Student: The target is a four helix bundle protein, and the binder is a nanobody; both are numbered sequentially along the chain shown.
Target sequence: MYNKNNNFTALIVWQKAHNFVLGVYKITSKFPKEEIYILTSQFRKAAISIPANIAEGYKKSGKKDKIQFYDIAQGSLEECRYYIILSNDLEYGKFEELYQKLEEVSKLLSKYSSTIKNSEF
Starting nanobody: QVQLQESGGGLEQAGDSLRLSCAASGLTSSISVNGWFRQAPGKEREFVAYISSSGGNTYYTNSVKGRFTISRDNAKNTVYLQMNSLKPEDTAVYYCARREVVKTSSGKKAYYYWGQGTQVTVSS
No laboratory measurement supports the structures or the binding outcomes discussed here; all of them are computed.

Student: The first variant carries S52Y and A110S. In the starting design, S52 only grazes the target's D89, while A110 makes a backbone hydrogen bond to the target's E34. In the computational model, does this pair tighten or loosen the complex?

Tutor: It loosens the predicted complex by a wide margin, so the start remains the current lead. The model no longer settles on a trustworthy placement, so new contacts can't be read. One possible reason is that tyrosine is far bulkier than serine beside D89, but the two mutations aren't separated.

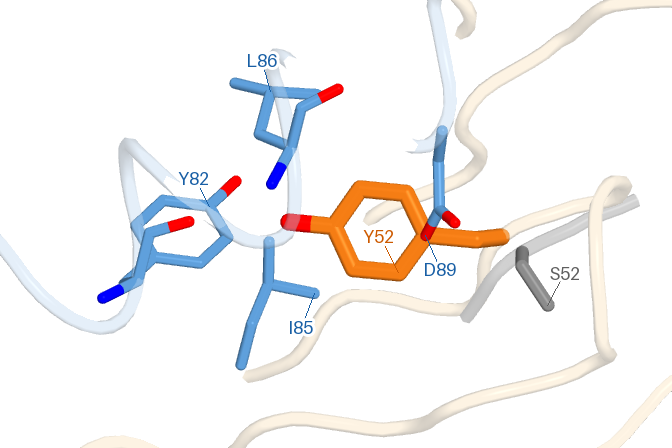
S52Y laid onto the earlier design's pose, near target residues Y82, I85, L86 and D89, with the old side chain gray, the new one orange and the target blue. The close-ups each come from a single predicted structure, whose polar contacts are dashed; only those that persist from model to model count as bonds in the text.

Student: Next come I31V and N57T. I31 rests against the target's L90 and E91, and N57 hydrogen-bonds to D89. Does this variant weaken or strengthen the predicted association?

Tutor: Weakens it, plainly though not drastically, and the lead is unchanged. The binding pose is uncertain again. Valine is a smaller greasy residue than isoleucine, so it may cover L90 less well; threonine can still hydrogen-bond, so its part is unclear.

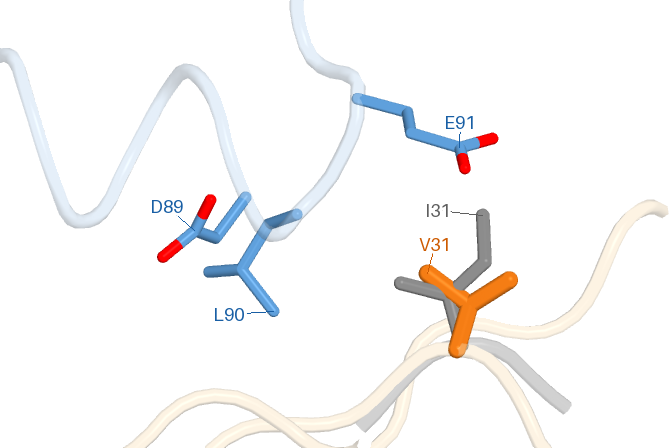
I31V, shown with target residues D89, L90 and E91.

Student: Now I31H with V33Y. I31 still covers L90 and E91, and V33 sits against the target's L86 and L90. How does the pair change predicted affinity?

Tutor: It probably lowers it a great deal, so neither mutation is kept. No dependable arrangement emerges. Histidine is more polar than isoleucine and tyrosine much larger than valine, so both probably suit this leucine-lined patch less well.

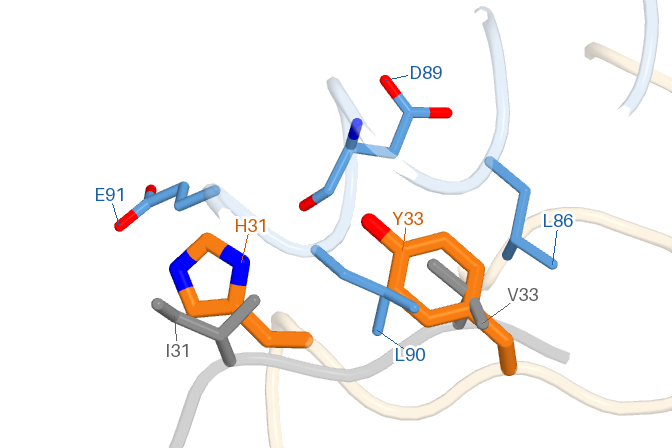
V33Y and I31H, shown with target residues L86, D89, L90 and E91.

Student: The next variant has V101T and K109R. V101 lies against the target's L90 and Y92, and K109 against E34. Does the modelled complex get tighter or looser?

Tutor: Tighter, by a clear step, and both mutations carry forward into the new current lead. T101 now hydrogen-bonds to the backbone of L90 while keeping Y92, and R109 forms a salt bridge with E34, despite lying near the target's like-charged K33. Elsewhere, K103 pairs with E91, A110 reaches P32 and S52 rests on D89, while Y59 loses its hydrogen bonds to E78. The new polar and charged contacts probably outweigh that loss, though the two mutations' shares are unknown.

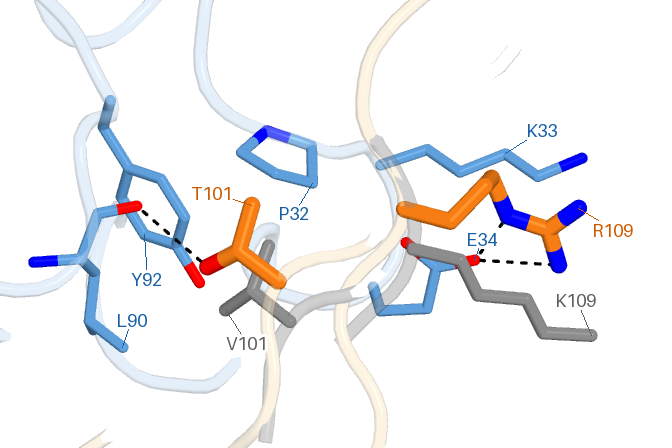
K109R and V101T, shown with target residues P32, K33, E34, L90 and Y92.

Student: From that lead, R99G and R109W. R99 has a salt bridge with the target's E35 and contact with L90; R109 has its salt bridge with E34. Is the predicted association weaker or stronger?

Tutor: Much weaker, and the lead stands. The model offers no pose worth reading. Glycine has no side chain to reach E35 or L90, and tryptophan has no charge to answer E34, so either change could hurt.

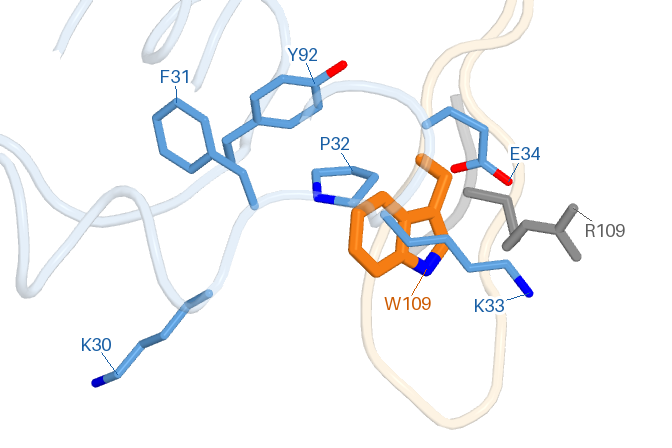
R109W laid onto the earlier design's pose, near target residues K30, F31, P32, K33, E34 and Y92.

Student: Then K108N and A110K. K108's side chain hydrogen-bonds to the backbone of the target's E91, and A110 touches P32 while its own backbone bonds to E34. What happens to predicted affinity?

Tutor: It probably drops sharply, so the lead keeps K108 and A110. The new interface is unresolved. Asparagine is shorter than lysine and may not reach as far; the long lysine at 110 may crowd a spot that holds a small alanine.

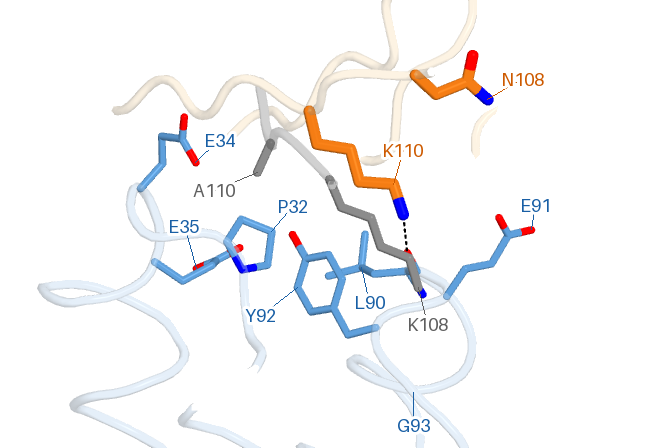
A110K and K108N, shown with target residues P32, E34, E35, L90, E91, Y92 and G93.

Student: Four mutations now: S32H, N34T, R99W and T101V. S32 brushes the target's D89 and L90, N34 has no steady contact, R99 holds E35 and L90, and T101 holds L90's backbone and Y92. Tighter or looser in the model?

Tutor: Looser, by a plain margin, with nothing carried over. H32 and T34 find no steady contact, W99 merely skims L90, and V101 touches L90 and Y92 without the hydrogen bond. Y59 gains I85, but N57 loses it and A110 loses P32. The lost salt bridge to E35 and hydrogen bond to L90 probably matter, though the four changes can't be untangled.

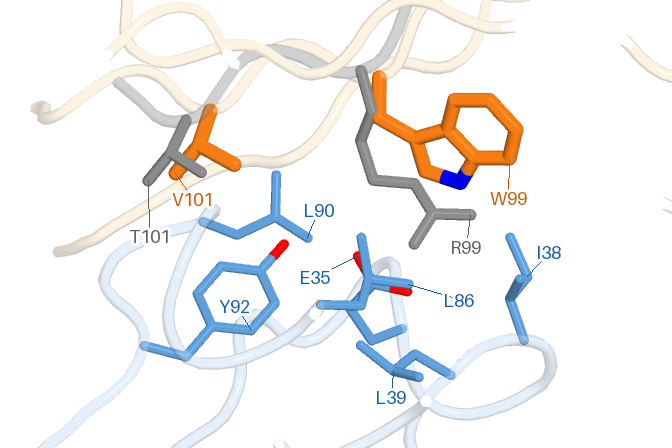
R99W and T101V, shown with target residues E35, I38, L39, L86, L90 and Y92.

Student: What about R109L with A110L? R109 still pairs with the target's E34, and A110 still contacts P32 and bonds to E34 through its backbone. Does the variant weaken or strengthen predicted binding?

Tutor: Weakens it severely, so the lead holds. The modelled placement can't be relied on. Leucine can't form a salt bridge with E34, and a second leucine adds bulk at 110; both are plausible causes.

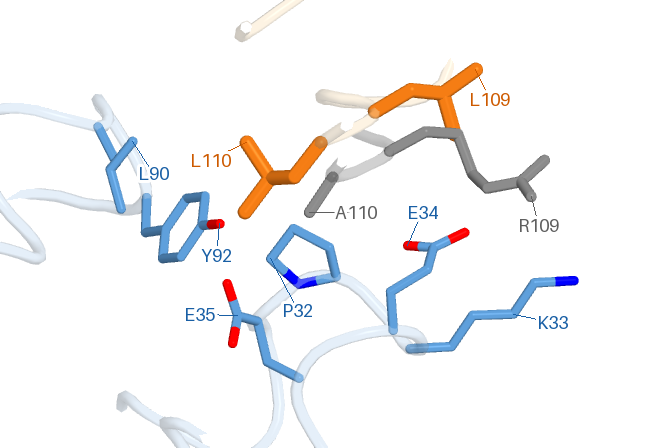
A110L and R109L laid onto the earlier design's pose, near target residues P32, K33, E34, E35, L90 and Y92.

Student: V33I and Y112S next. V33 rests on L86 and L90; Y112 hydrogen-bonds to the target's E35 and also covers I38. How does predicted affinity respond?

Tutor: It probably falls a long way, and both original residues stay. The pose is again unclear. V33I is a mild change between greasy residues, whereas serine gives up tyrosine's whole aromatic ring, so Y112S is the likelier culprit, though that is unproven.

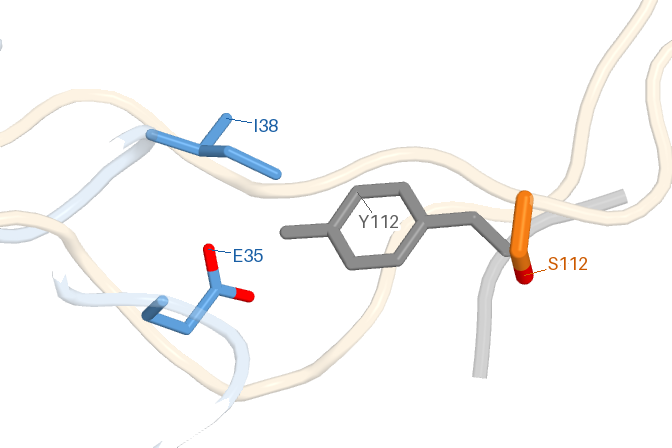
Y112S laid onto the earlier design's pose, near target residues E35 and I38.

Student: Now Y50K and K103Y. Y50 sits against the target's Y82 and L86 and hydrogen-bonds to D89; K103 has a salt bridge with E91. Does the computed complex tighten or loosen?

Tutor: It loosens greatly, leaving the lead as it was. No firm contacts can be assigned. Lysine's charge might seem to suit D89, but it lacks the aromatic ring that lies against Y82 and L86; K103Y also removes the charge facing E91.

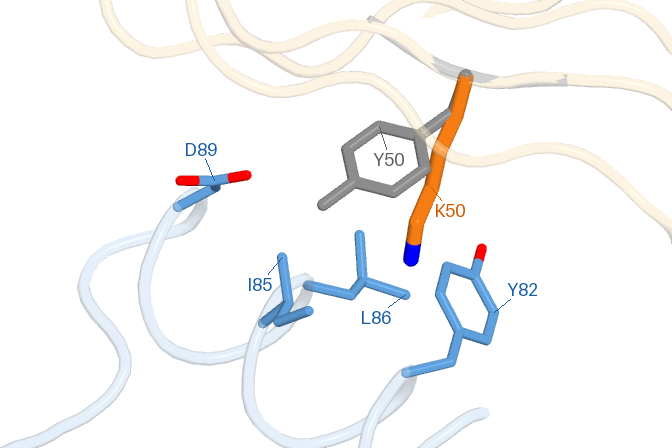
Y50K laid onto the earlier design's pose, near target residues Y82, I85, L86 and D89.

Student: Another set of four: Y50F, Y59F, A110Q and Y112H. Y50 and Y112 keep the contacts just described, Y59 touches Y82, and A110 meets P32 and E34. Is the predicted association weaker or stronger?

Tutor: Far weaker, so none is adopted. The model can't place this variant with confidence. Phenylalanine keeps the ring but loses the hydroxyl, so Y50F would cost the hydrogen bond to D89; how much that contributes among four changes is unknown.

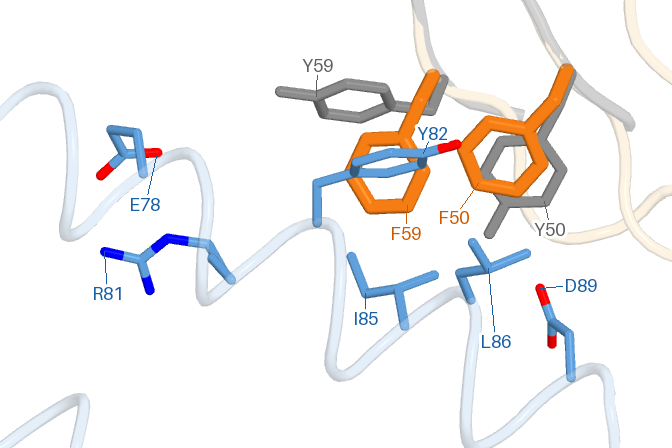
Y50F and Y59F laid onto the earlier design's pose, near target residues E78, R81, Y82, I85, L86 and D89.

Student: Next, S32I and S52Y. S32 grazes the target's D89 and L90, and S52 rests on D89. Where does predicted affinity go?

Tutor: Probably well down, and both serines remain. The binding arrangement is undefined. Both replacements are much larger, so crowding near D89 is a reasonable guess, but the contacts can't confirm it.

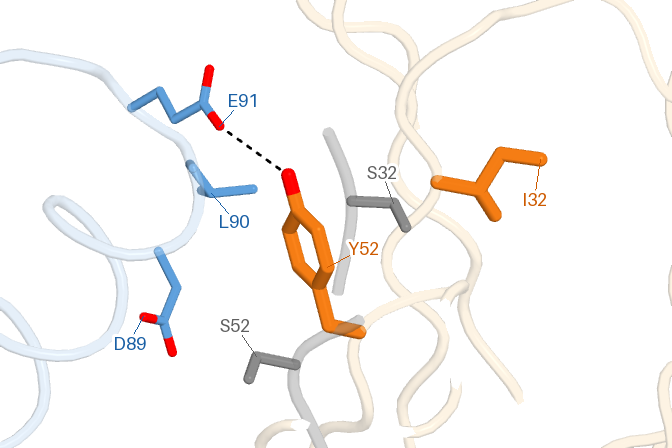
S52Y and S32I, shown with target residues D89, L90 and E91.

Student: Then V33Q, Y50T, A110S and Y112R. V33 covers L86 and L90, Y50 holds Y82, L86 and D89, A110 meets P32 and E34, and Y112 meets E35 and I38. Tighter or looser in the model?

Tutor: Much looser, with the lead untouched. There is no reliable pose to inspect. Three of the four mutations remove greasy or aromatic surface facing the target, which probably explains much of the loss, but not which one matters most.

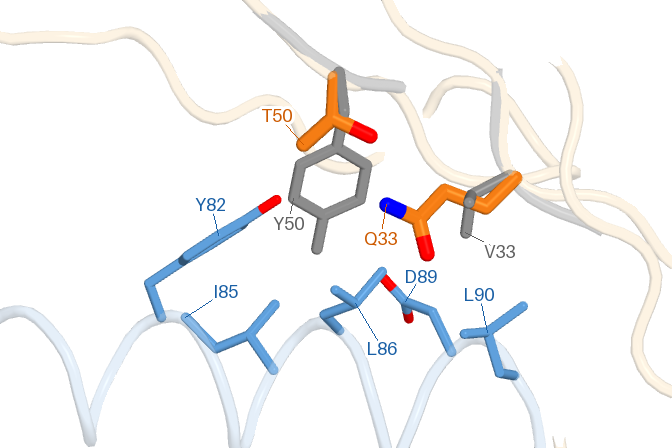
V33Q and Y50T laid onto the earlier design's pose, near target residues Y82, I85, L86, D89 and L90.

Student: R99I and S105P come next. R99 has its salt bridge with the target's E35 and contact with L90; S105 has no steady contact. Does this variant weaken or strengthen predicted binding?

Tutor: Strengthens it, clearly, and both mutations join the current lead. I99 still covers L90 but gives up E35, P105 remains away from the target, and K103 loses its salt bridge with E91. So the contact count doesn't explain the gain; a greasy residue suiting L90 is one possible reason, and proline stiffening its loop is another.

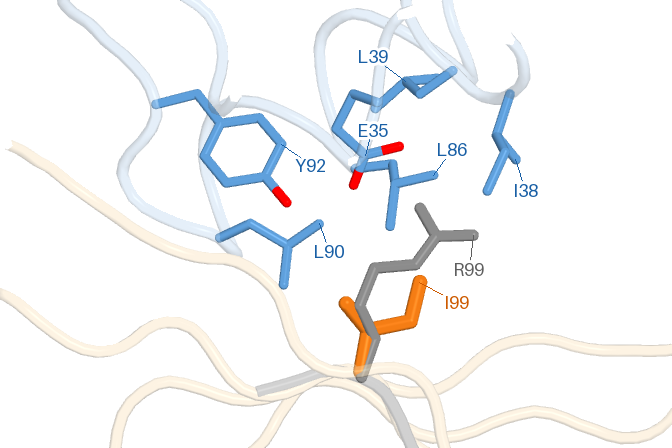
R99I, shown with target residues E35, I38, L39, L86, L90 and Y92.

Student: From the new lead, Y50P and S52R. Y50 keeps Y82, L86 and its hydrogen bond to the target's D89, which S52 just grazes. What is the effect on predicted affinity?

Tutor: Probably a plain reduction, so the lead stays put. R52 does form a salt bridge with D89, and K103 regains E91. But P50 keeps only Y82, and N57 loses I85 and its hydrogen bond to D89. The new charge pairs apparently don't make up for those losses.

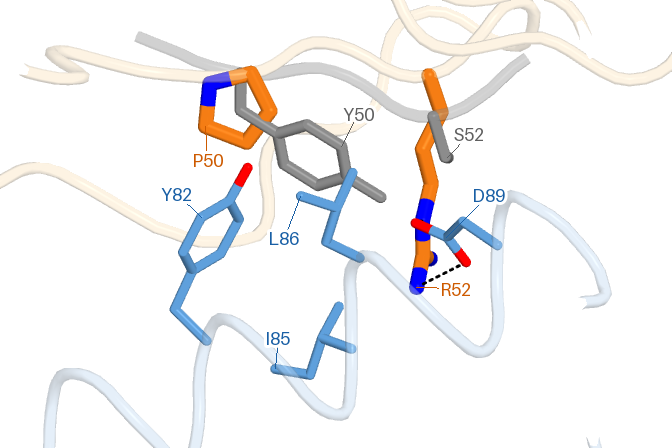
Y50P and S52R, shown with target residues Y82, I85, L86 and D89.

Student: I31V returns, now with Y112R. I31 lies on L90 and E91, and Y112 on the target's E35 and I38, with a hydrogen bond to E35. Does the modelled complex tighten or loosen?

Tutor: It loosens heavily, and neither mutation is kept. The pose is too uncertain to interpret. Arginine's charge would seem to suit E35, but it lacks tyrosine's aromatic ring, which may be what I38 needs.

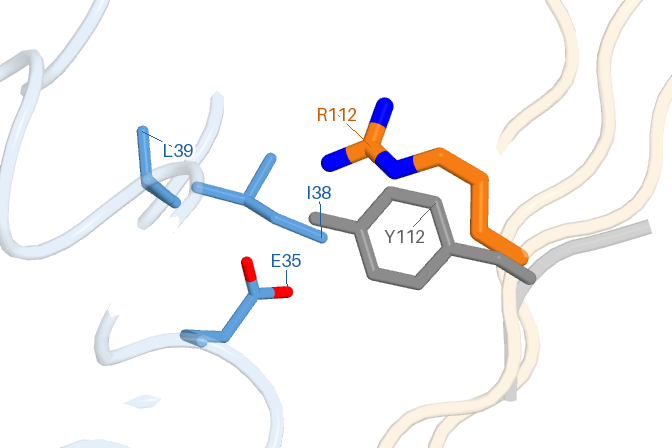
Y112R, shown with target residues E35, I38 and L39.

Student: Four more: S29A, S32A, N34T and S54N. Only S32 touches the target, and just lightly, at L90. Weaker or stronger predicted association?

Tutor: Stronger, by a clear step, and all four carry forward. A32 still skims L90, N54 lightly meets E91, and A29 and T34 stay clear of the target. Y59 gains I85 while N57 loses it. These small shifts don't really account for the improvement, nor show which mutation drives it.

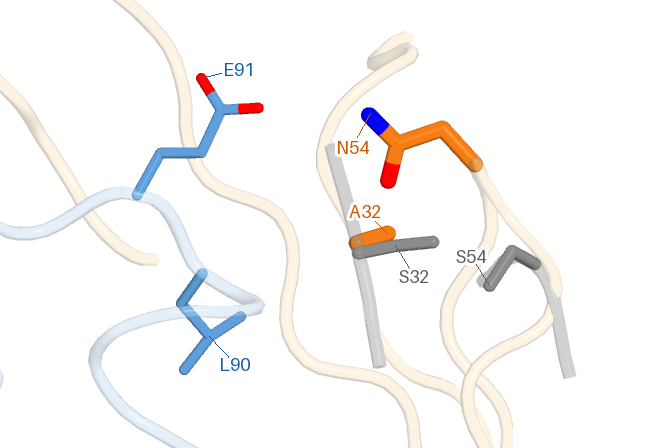
S32A and S54N, shown with target residues L90 and E91.

Student: Finally, T101V and R109L. T101 hydrogen-bonds to the backbone of the target's L90 and touches Y92; R109 has its salt bridge with E34. How does predicted affinity change?

Tutor: It probably declines, plainly rather than drastically, so the lead survives. V101 still covers L90 and Y92, and L109 still touches E34, but the hydrogen bond and salt bridge are gone. Their loss is the likely reason.

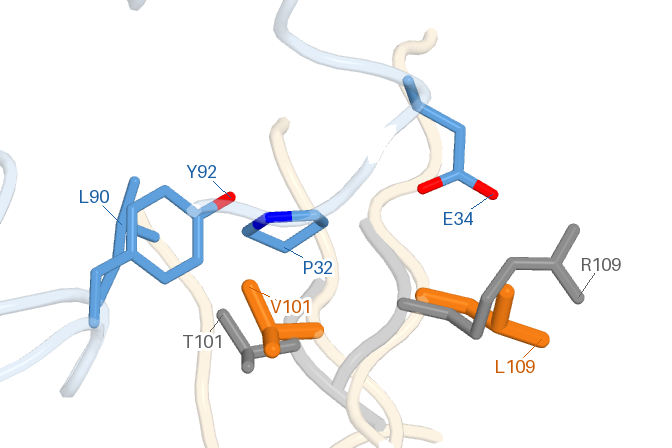
R109L and T101V, shown with target residues P32, E34, L90 and Y92.

Student: Which design finishes best overall?

Tutor: The one carrying V101T, K109R, R99I, S105P, S29A, S32A, N34T and S54N. It is predicted to bind far more strongly than the start, with a confident modelled interface.
Best design: QVQLQESGGGLEQAGDSLRLSCAASGLTASIAVTGWFRQAPGKEREFVAYISSNGGNTYYTNSVKGRFTISRDNAKNTVYLQMNSLKPEDTAVYYCARIETVKTPSGKRAYYYWGQGTQVTVSS

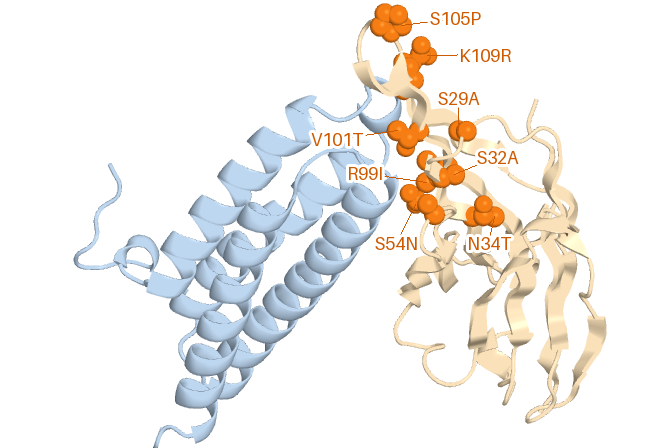
The whole final complex, with the target pale blue, the binder pale orange and the side chains that differ from the start as orange spheres.

Student: So what does this target want from a binder?

Tutor: The predictions favor greasy residues facing its L86 and L90: I31, V33 and I99 in the binder. At 99, arginine is workable and isoleucine arrives with a gain, while glycine and tryptophan appear only in losing variants. Tyrosines at 50 and 112 look valuable because they combine an aromatic face with a hydrogen bond, to D89 and E35 respectively; every replacement tried at either position accompanies a loss, even a positively charged one.

Near the target's acidic E34, the predictions favor arginine at 109 over leucine or tryptophan, and beside it threonine at 101 over valine. Keep K108, whose side chain reaches the backbone of E91, and keep 110 small: alanine is the safest choice, since even serine appears only in losing variants. Be wary of bulk at 32 and 52. Nearly all these mutations come in groups, so treat each lesson as a lean, not a rule. And contacts aren't everything: two of the three improvements rest partly on changes that the modelled interface doesn't explain.